# An antibody Fv against Pseudomonas prophage PssSM-02: reading the interface residue by residue

The most distinctive residue of this site is a phenylalanine, a large nonpolar ring set in a loop among serine, asparagine and aspartate. It belongs to a protein from the Pseudomonas prophage PssSM-02, and the binder being designed against it is an antibody Fv.

Target sequence: MSFIVINTSNNFDPIHQMEFATVDEADAHAREIVTTQPQAVVRTAQLINTYTAKVTVTSKPVQIVPDSPAS

Starting heavy and light variable domains: VH: QVQLVQSGAEVKKPGASVKVSCKASGYTFTDSAINWVRQAPGQGLEWMGEINTGSDYIYYDEKFQGRVTMTRDTSISTAYMELSRLRSDDTAVYYCARATEEGGHAMDYWGQGTTVTVSS VL: DIQMTQSPSFLSASVGDRVTITCRASQSVYIFLAWYQQKPEKAPKRLIYKASTLSSGVPSRFSGSGSGTEFTLTISSLQPEDFATYYCQQYYKYPLTFGQGTKLEIK

The two are predicted to dock like this:
Amino acid sequence: MSFIVINTSNNFDPIHQMEFATVDEADAHAREIVTTQPQAVVRTAQLINTYTAKVTVTSKPVQIVPDSPAS
Amino acid sequence: QVQLVQSGAEVKKPGASVKVSCKASGYTFTDSAINWVRQAPGQGLEWMGEINTGSDYIYYDEKFQGRVTMTRDTSISTAYMELSRLRSDDTAVYYCARATEEGGHAMDYWGQGTTVTVSS
Amino acid sequence: DIQMTQSPSFLSASVGDRVTITCRASQSVYIFLAWYQQKPEKAPKRLIYKASTLSSGVPSRFSGSGSGTEFTLTISSLQPEDFATYYCQQYYKYPLTFGQGTKLEIK
């Protein structure tokens, strides 16, 4: 249940660092952006999933090899 | 190391124009924006505008609309600010300053400043 | 336009003091607030952005807090090199605007 606003015309818009709880909040911000930047192309979107990973690293001791080989 | 190096001091008469350059090094110039900020003697900071160096987007403060032109030349990693129809209250130090995607419009590196003096 | 008002305009303090400077916005700028330090005849230096994120190379005695319309810059133990003028700046909305500045002087 998170919405975002994408200003496709300005990669540096701080709006890209915001998430909104409702579509109405996202819509209001999108409308404000185009009011001040009338040539901008702005989209709203709903976030579906957040992906994270857990990495498990395992180790085994190196087996000791006898250092007196048969000749 | 990020560096912004500006052109030298200018003395101008009222009615003339001035063009200040800002040469960037130490980063990918087109991944940023350049802001222009001026400071009159003994006064605070005044934002003039921002140019996105990788695209067509330029935003001027309304106070300078019609007198200021911001450009860039990506082949030499240089931004320019030109202010026309100069008057005495345009006397100030003019700074260029970098903004990046991570910092938004907050300016992380600043040029050394260019003093522009307008007197008759 | 979003007006930024700093308080105080002048502050006198001693080395070792804890100093707080306040910045108020005329409307919400969320967290998109930066702090700059400027010494005489030098370019400003960014101390903090996103209200509380310390810029690289800035000493940890500097910290920022706040959101919305009210923000603070704190210097936990003032050093001799901290005597300067400090500016807040909102970068939520064009035009970008600065506070009027706070001059911090040695007592």

Every statement about binding here is a prediction drawn from a modeled interface, so structures and outcomes alike are computed rather than measured. A script picks the replacements, and each candidate is built on and compared with the best design so far, called the reference. Numbering is sequential along each chain, with no antibody scheme applied. Binder residues are marked heavy or light.

## Heavy CDR2 and the surrounding loops

The starting design has no reliably modeled position on the target, so its residues have no contacts to report. The first candidate changes it by heavy S32G/T100W and light Y94N. Predicted affinity decreases. The Fv still cannot be placed with confidence, which leaves no structural explanation and no way to separate the three replacements.

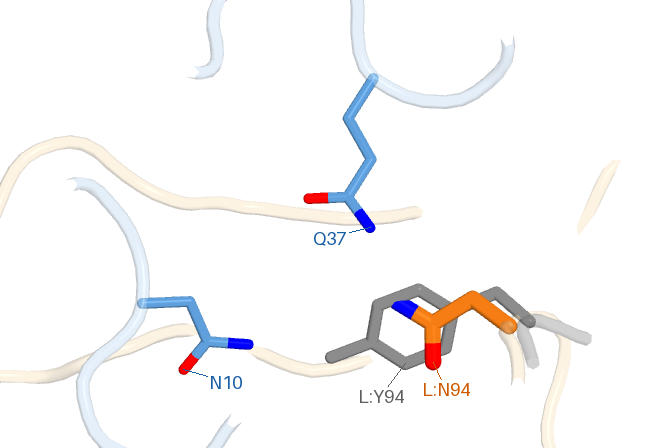
Light Y94N beside target N10 and Q37, with the old side chain in gray, the new one in orange and target residues in blue. Each close-up shows one of several predicted models, with close polar atoms joined by dashes; some don't hold up in repeat predictions, and the text doesn't count them.

Next comes heavy Y59S/T100F, which takes an aromatic ring out of CDR2 and puts one into CDR3. Predicted affinity stays about level. The binding geometry remains uncertain, and the starting design is still the reference.

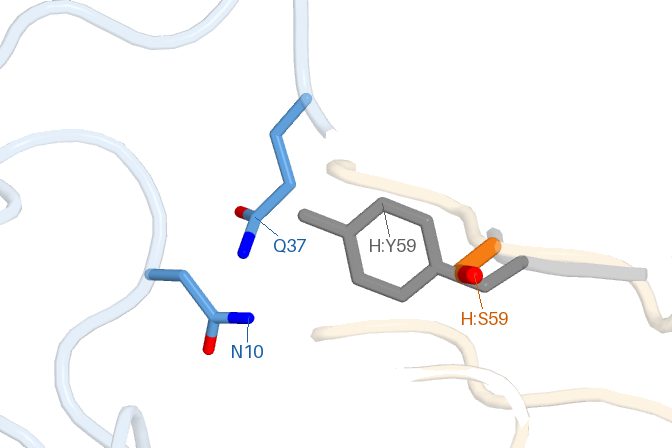
Heavy Y59S with target N10 and Q37.

Heavy Y57D with light F32I trades two aromatics, neither with known contacts, for a short acid and a branched aliphatic side chain. There is no real change in predicted affinity. Since neither design docks convincingly, this says little about what those positions need in a formed interface.

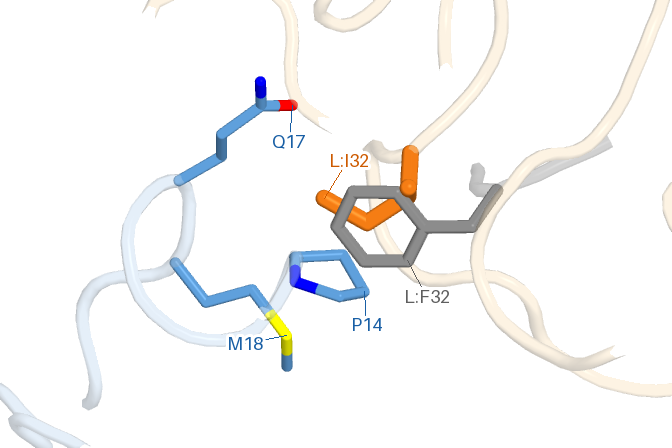
Light F32I with target P14, Q17 and M18.

Heavy Y57F returns to the same CDR2 tyrosine and removes only its hydroxyl. Predicted affinity increases, and this candidate becomes the reference. The Fv now settles into a credible complex, with heavy F57 lying against target S9, N10 and Q37. Those residues are polar, but their carbon atoms and flat amide groups can still support a ring. One plausible reading is that the hydroxyl has no room or no hydrogen-bond partner there, although the tyrosine's own contacts are unknown.

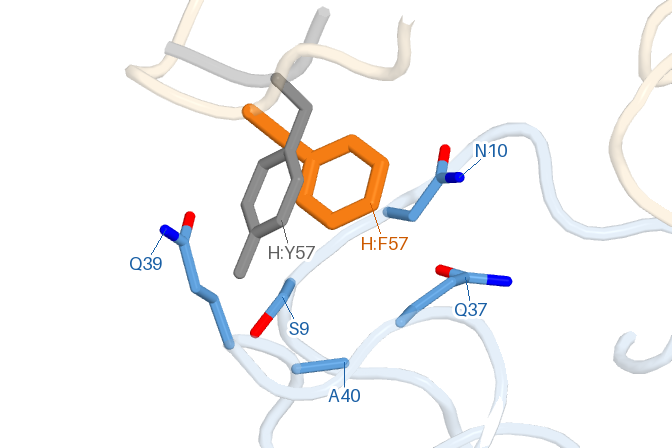
Heavy Y57F with target S9, N10, Q37, Q39 and A40.

## Around target F12 and P14

In the new reference, heavy E101 hydrogen-bonds to target N11 and rests against N11 and F12, while heavy G104 just grazes target F12 and Q17. Heavy F57T/E101Q/G104W changes both, along with the ring that covers target S9, N10 and Q37. The result is a large decrease in predicted affinity, and the complex is no longer well defined. Losing the ring, neutralizing the glutamate or forcing an indole into a glycine's space could each be responsible.

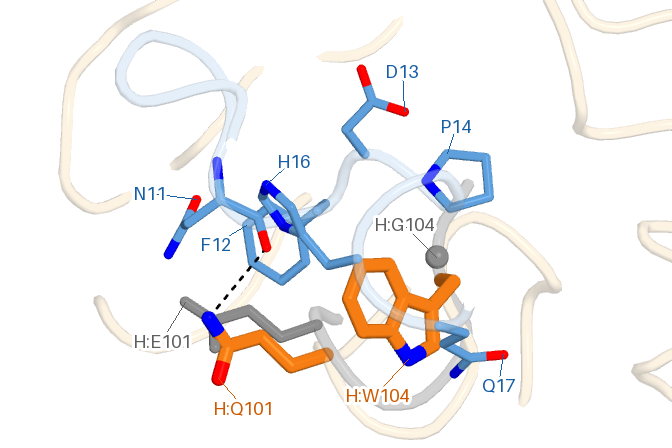
Heavy G104W and E101Q with target N11, F12, D13, P14, H16 and Q17.

Another candidate combines heavy S32D/N52G with light Y92L. Heavy S32 sits at the edge of target F12, heavy N52 lies against that ring, and light Y92 both contacts and hydrogen-bonds to target H29. Predicted affinity decreases, with no dependable placement from which to read new contacts. A charge beside a phenyl ring and the removal of a side chain that covers it are both reasonable suspects.

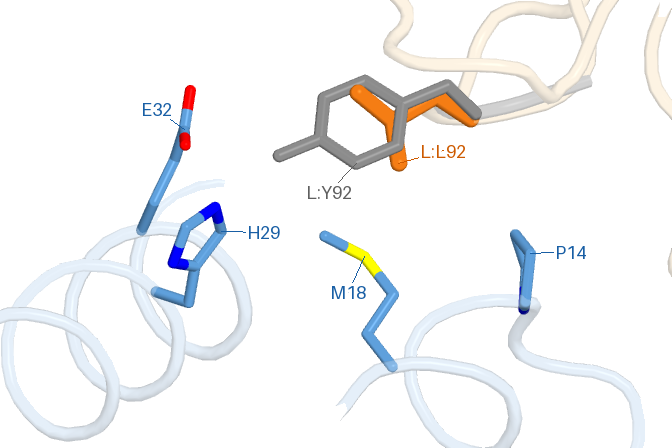
Light Y92L, one of this candidate's replacements, with target P14, M18, H29 and E32.

Light Y92L is then tested alone, replacing the tyrosine that bonds to target H29. Predicted affinity is essentially unchanged, so the reference keeps its tyrosine. The leucine gives up target H29 and makes only glancing contact with P14 and M18. That hydrogen bond therefore seems dispensable, and the previous decrease more likely comes from the heavy-chain pair.

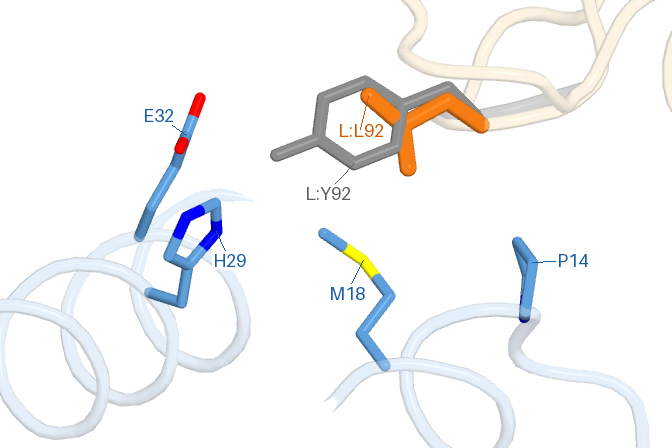
Light Y92L on its own, with target P14, M18, H29 and E32.

Heavy A99, at the base of CDR3, only brushes target F12. With heavy A99Y, predicted affinity decreases and the Fv loses its defined position. Placing one aromatic near another can look attractive, but there is probably too little room here for a tyrosine.

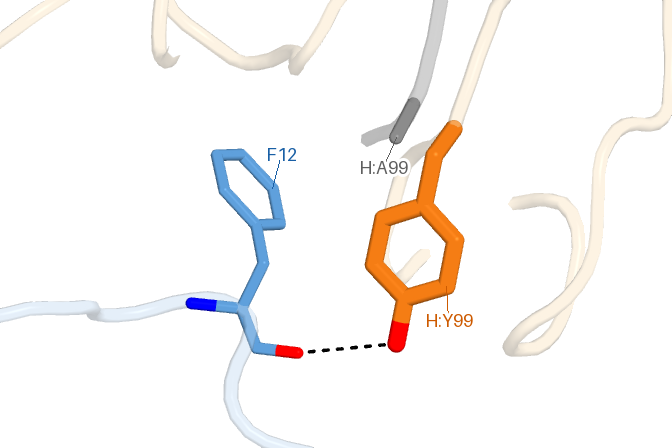
Heavy A99Y with target F12.

Heavy G104T is paired with light F32Y. The glycine is marginally in contact with target F12 and Q17, and the phenylalanine lies across target P14, Q17 and M18. Predicted affinity decreases sharply, and no trustworthy complex remains. Both replacements bring a hydroxyl toward a partly nonpolar surface, and threonine also adds a branch close to the backbone. Either replacement might account for the loss.

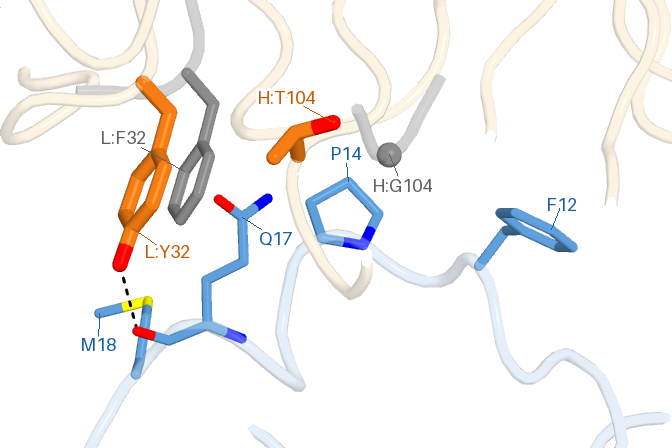
Light F32Y and heavy G104T with target F12, P14, Q17 and M18.

Heavy N52L/G104A changes that same glycine, together with the asparagine resting on target F12. Predicted affinity increases by a large margin, and both replacements pass into the reference. Heavy L52 keeps the contact with target F12 and also reaches N10. Heavy A104 now sits against target P14, while light Y91 loses its contact with that proline.

The likely gain is a better nonpolar fit. Leucine is close to asparagine in size but offers the phenyl ring hydrocarbon in place of an amide. Alanine adds a methyl group against the proline and may also stiffen the loop. The two arrive together, so neither can be given the credit alone.

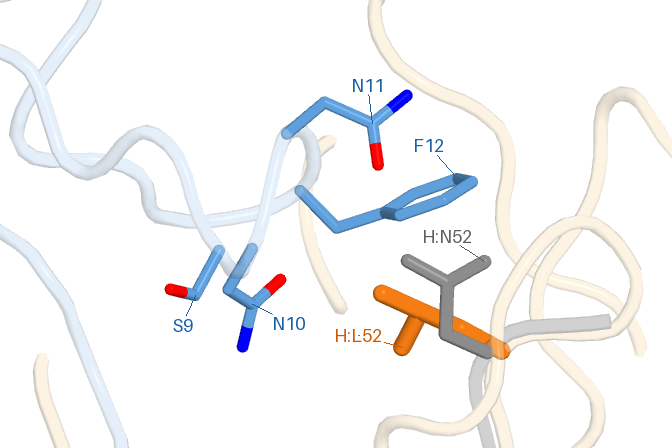
Heavy N52L with target S9, N10, N11 and F12.

## The light-chain face and the heavy CDR1 edge

Light F32L replaces the ring spanning target P14, Q17 and M18 with a smaller hydrophobic side chain. A steep decrease in predicted affinity follows, and the docking becomes unreliable. As a single replacement, it shows that this position matters to the prediction. Hydrophobicity alone appears insufficient, perhaps because leucine lacks the reach and the flat face that phenylalanine offers to proline and methionine.

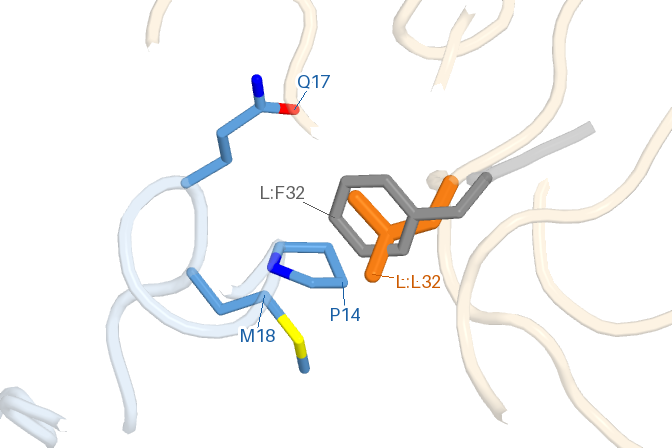
Light F32L with target P14, Q17 and M18.

Heavy D31E lengthens an acid that makes only faint contact with target F12. Predicted affinity holds steady, and the replacement is not kept. The glutamate is just as marginal a neighbor of target F12, as one would expect at the rim of an interface.

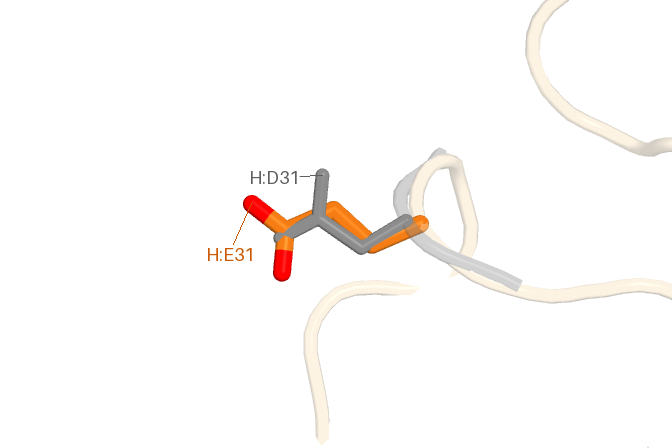
Heavy D31E, with no target residue near enough to be drawn.

The next candidate carries heavy T100I and light I31T/Y92F. Beforehand, heavy T100 skims target F12, light I31 has no consistent partner on the target, and light Y92 hydrogen-bonds to target H29. Here predicted affinity increases, and all three replacements are carried forward.

Their own contacts hardly explain why. Heavy I100 still only skims target F12, light T31 still has no consistent partner, and light F92 exchanges the hydrogen bond for slight contact with target P14, M18 and H29. The gains appear nearby, where light Y30 comes to rest on target H29 and light K50 forms a hydrogen bond to target Q17. A small resettling of the light-chain loops is a plausible cause, but it cannot be assigned to any one replacement.

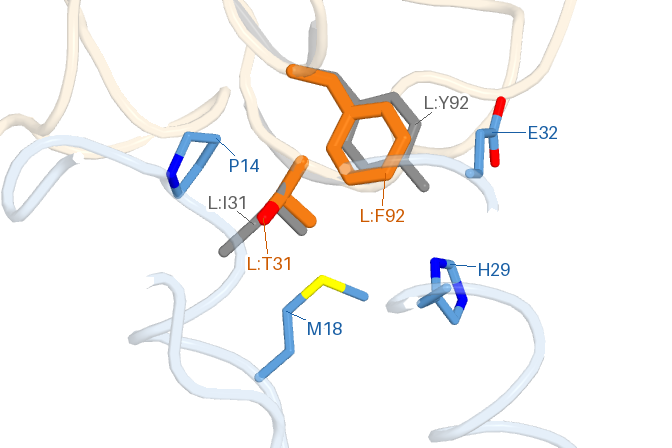
Light Y92F and I31T with target P14, M18, H29 and E32.

Light Y94 hydrogen-bonds to target N10 and leans on Q37, and light Y94W enlarges its ring system. Predicted affinity decreases substantially. The tryptophan retains target Q37 but loses the bond to N10. Heavy H105 picks up a hydrogen bond to target N10 and lets go of P14. The tyrosine hydroxyl thus seems well placed for that asparagine, and the substitute bond apparently does not make up for what is lost.

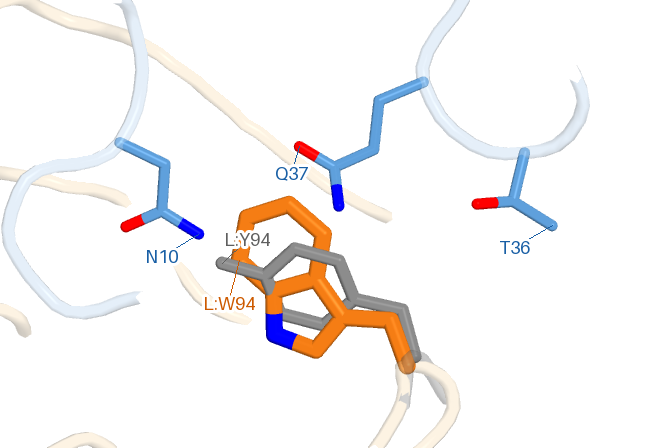
Light Y94W with target N10, T36 and Q37.

## Heavy CDR3 and the surface around target Q17

Heavy G103D puts an acid on a glycine that scarcely reaches target Q17. Predicted affinity is about the same, and the reference stands. The aspartate makes no lasting contact with the target, so it probably points into solvent, where a charge costs little and adds little.

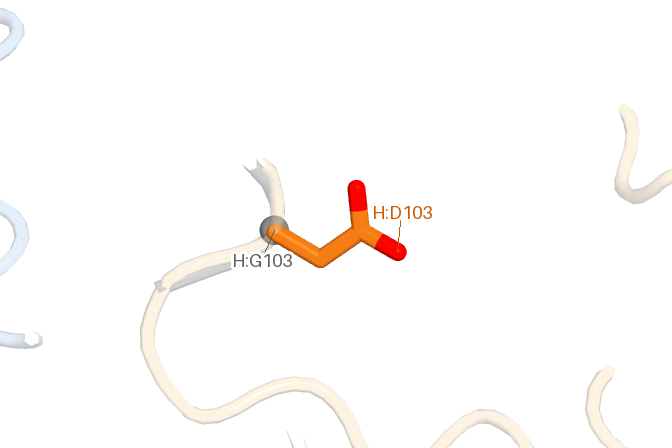
Heavy G103D, with no target residue close enough to appear.

Heavy H105 lies against both target F12 and P14. When it is shortened by heavy H105T, predicted affinity decreases. Threonine keeps only a trace of contact with target F12 and none with P14, which suggests that the histidine ring is useful because it spans the two.

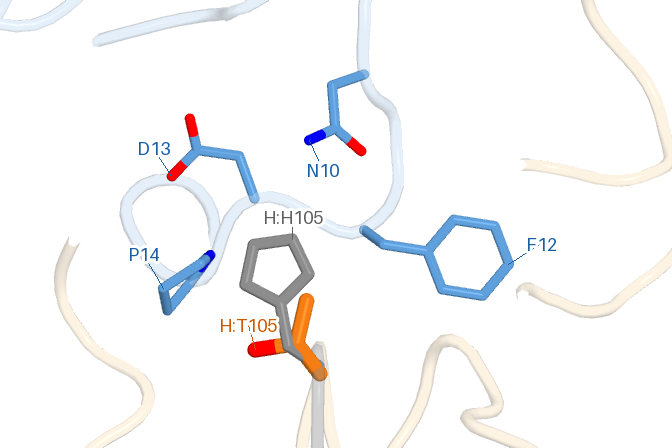
Heavy H105T with target N10, F12, D13 and P14.

Heavy A104W swaps the methyl group on target P14 for a bulky indole side chain. The decrease in predicted affinity is large. Tryptophan does contact target P14 and Q17, but Q17 loses its hydrogen bonds to light K50 and, through a backbone interaction, heavy E102. The extra bulk probably pushes these partners apart. A side chain can touch more of the target while harming the interface around it, and crowding would also fit the earlier candidates with tryptophan or threonine here.

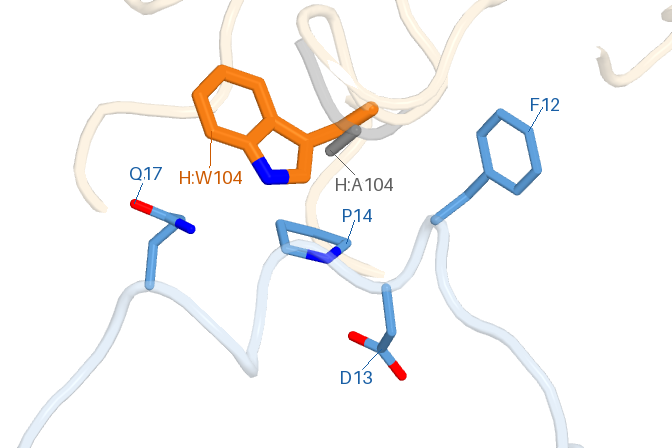
Heavy A104W with target F12, D13, P14 and Q17.

Heavy D31Y with light F32W alters the rim aspartate near target F12 and the phenylalanine covering target P14, Q17 and M18. Predicted affinity decreases, so neither is kept. Heavy Y31 remains at the fringe of target F12, and light W32 meets the same residues as before, so the contacts do not explain the loss. A poorer fit of the larger ring is possible, but the tyrosine cannot be ruled out.

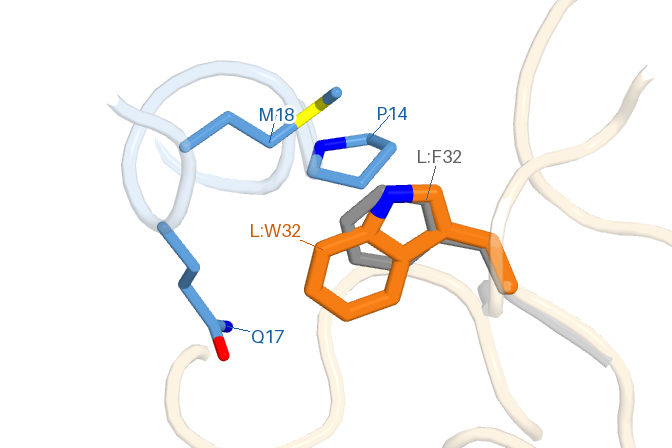
Light F32W with target P14, Q17 and M18.

## The interface as a whole

The best design carries heavy N52L/Y57F/T100I/G104A and light I31T/Y92F. Its predicted affinity is far higher than that of the starting design, although its interface is modeled with only moderate confidence.

Final sequences: VH: QVQLVQSGAEVKKPGASVKVSCKASGYTFTDSAINWVRQAPGQGLEWMGEILTGSDFIYYDEKFQGRVTMTRDTSISTAYMELSRLRSDDTAVYYCARAIEEGAHAMDYWGQGTTVTVSS VL: DIQMTQSPSFLSASVGDRVTITCRASQSVYTFLAWYQQKPEKAPKRLIYKASTLSSGVPSRFSGSGSGTEFTLTISSLQPEDFATYYCQQYFKYPLTFGQGTKLEIK

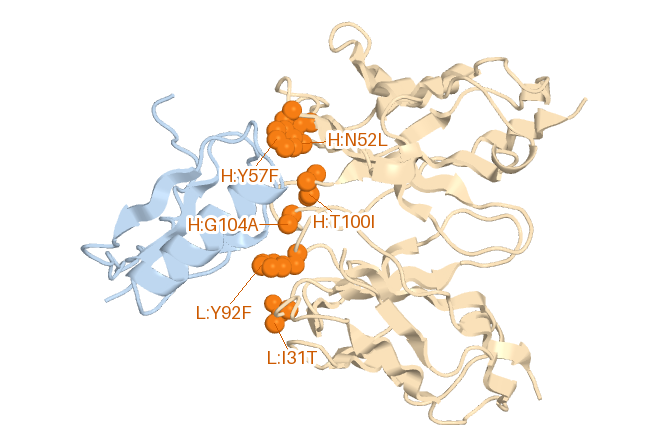
The whole final complex, with the target in pale blue, the binder in pale orange and the side chains that differ from the start as orange spheres.

The predictions favor a close, largely nonpolar fit around target F12 and P14. Heavy A33, L52, E101 and H105 surround the phenylalanine, while heavy A104, heavy H105 and light F32 cover the proline. Among the side chains tried, the favored ones are alanine at heavy 99, the histidine ring at heavy 105, phenylalanine at light 32, and leucine at heavy 52 together with alanine at heavy 104. At target N10 and Q37, the predictions prefer phenylalanine at heavy 57 but tyrosine at light 94, whose hydroxyl has a likely partner.

Polar contacts border this core: heavy E101 with target N11, heavy E102 and light K50 with target Q17, light Y30 with target H29, and a salt bridge from light K93 to target E32. Heavy Y59 adds contact with target T36. None of these binder residues is replaced on its own, so their individual worth is uncertain. Heavy 31, heavy 103 and light 92 each tolerate at least one replacement.

What the predictions disfavor is bulk at heavy 99 or 104, loss of the ring at light 32 or heavy 105, and replacements that break the hydrogen bonds to target Q17 or the one between light Y94 and target N10.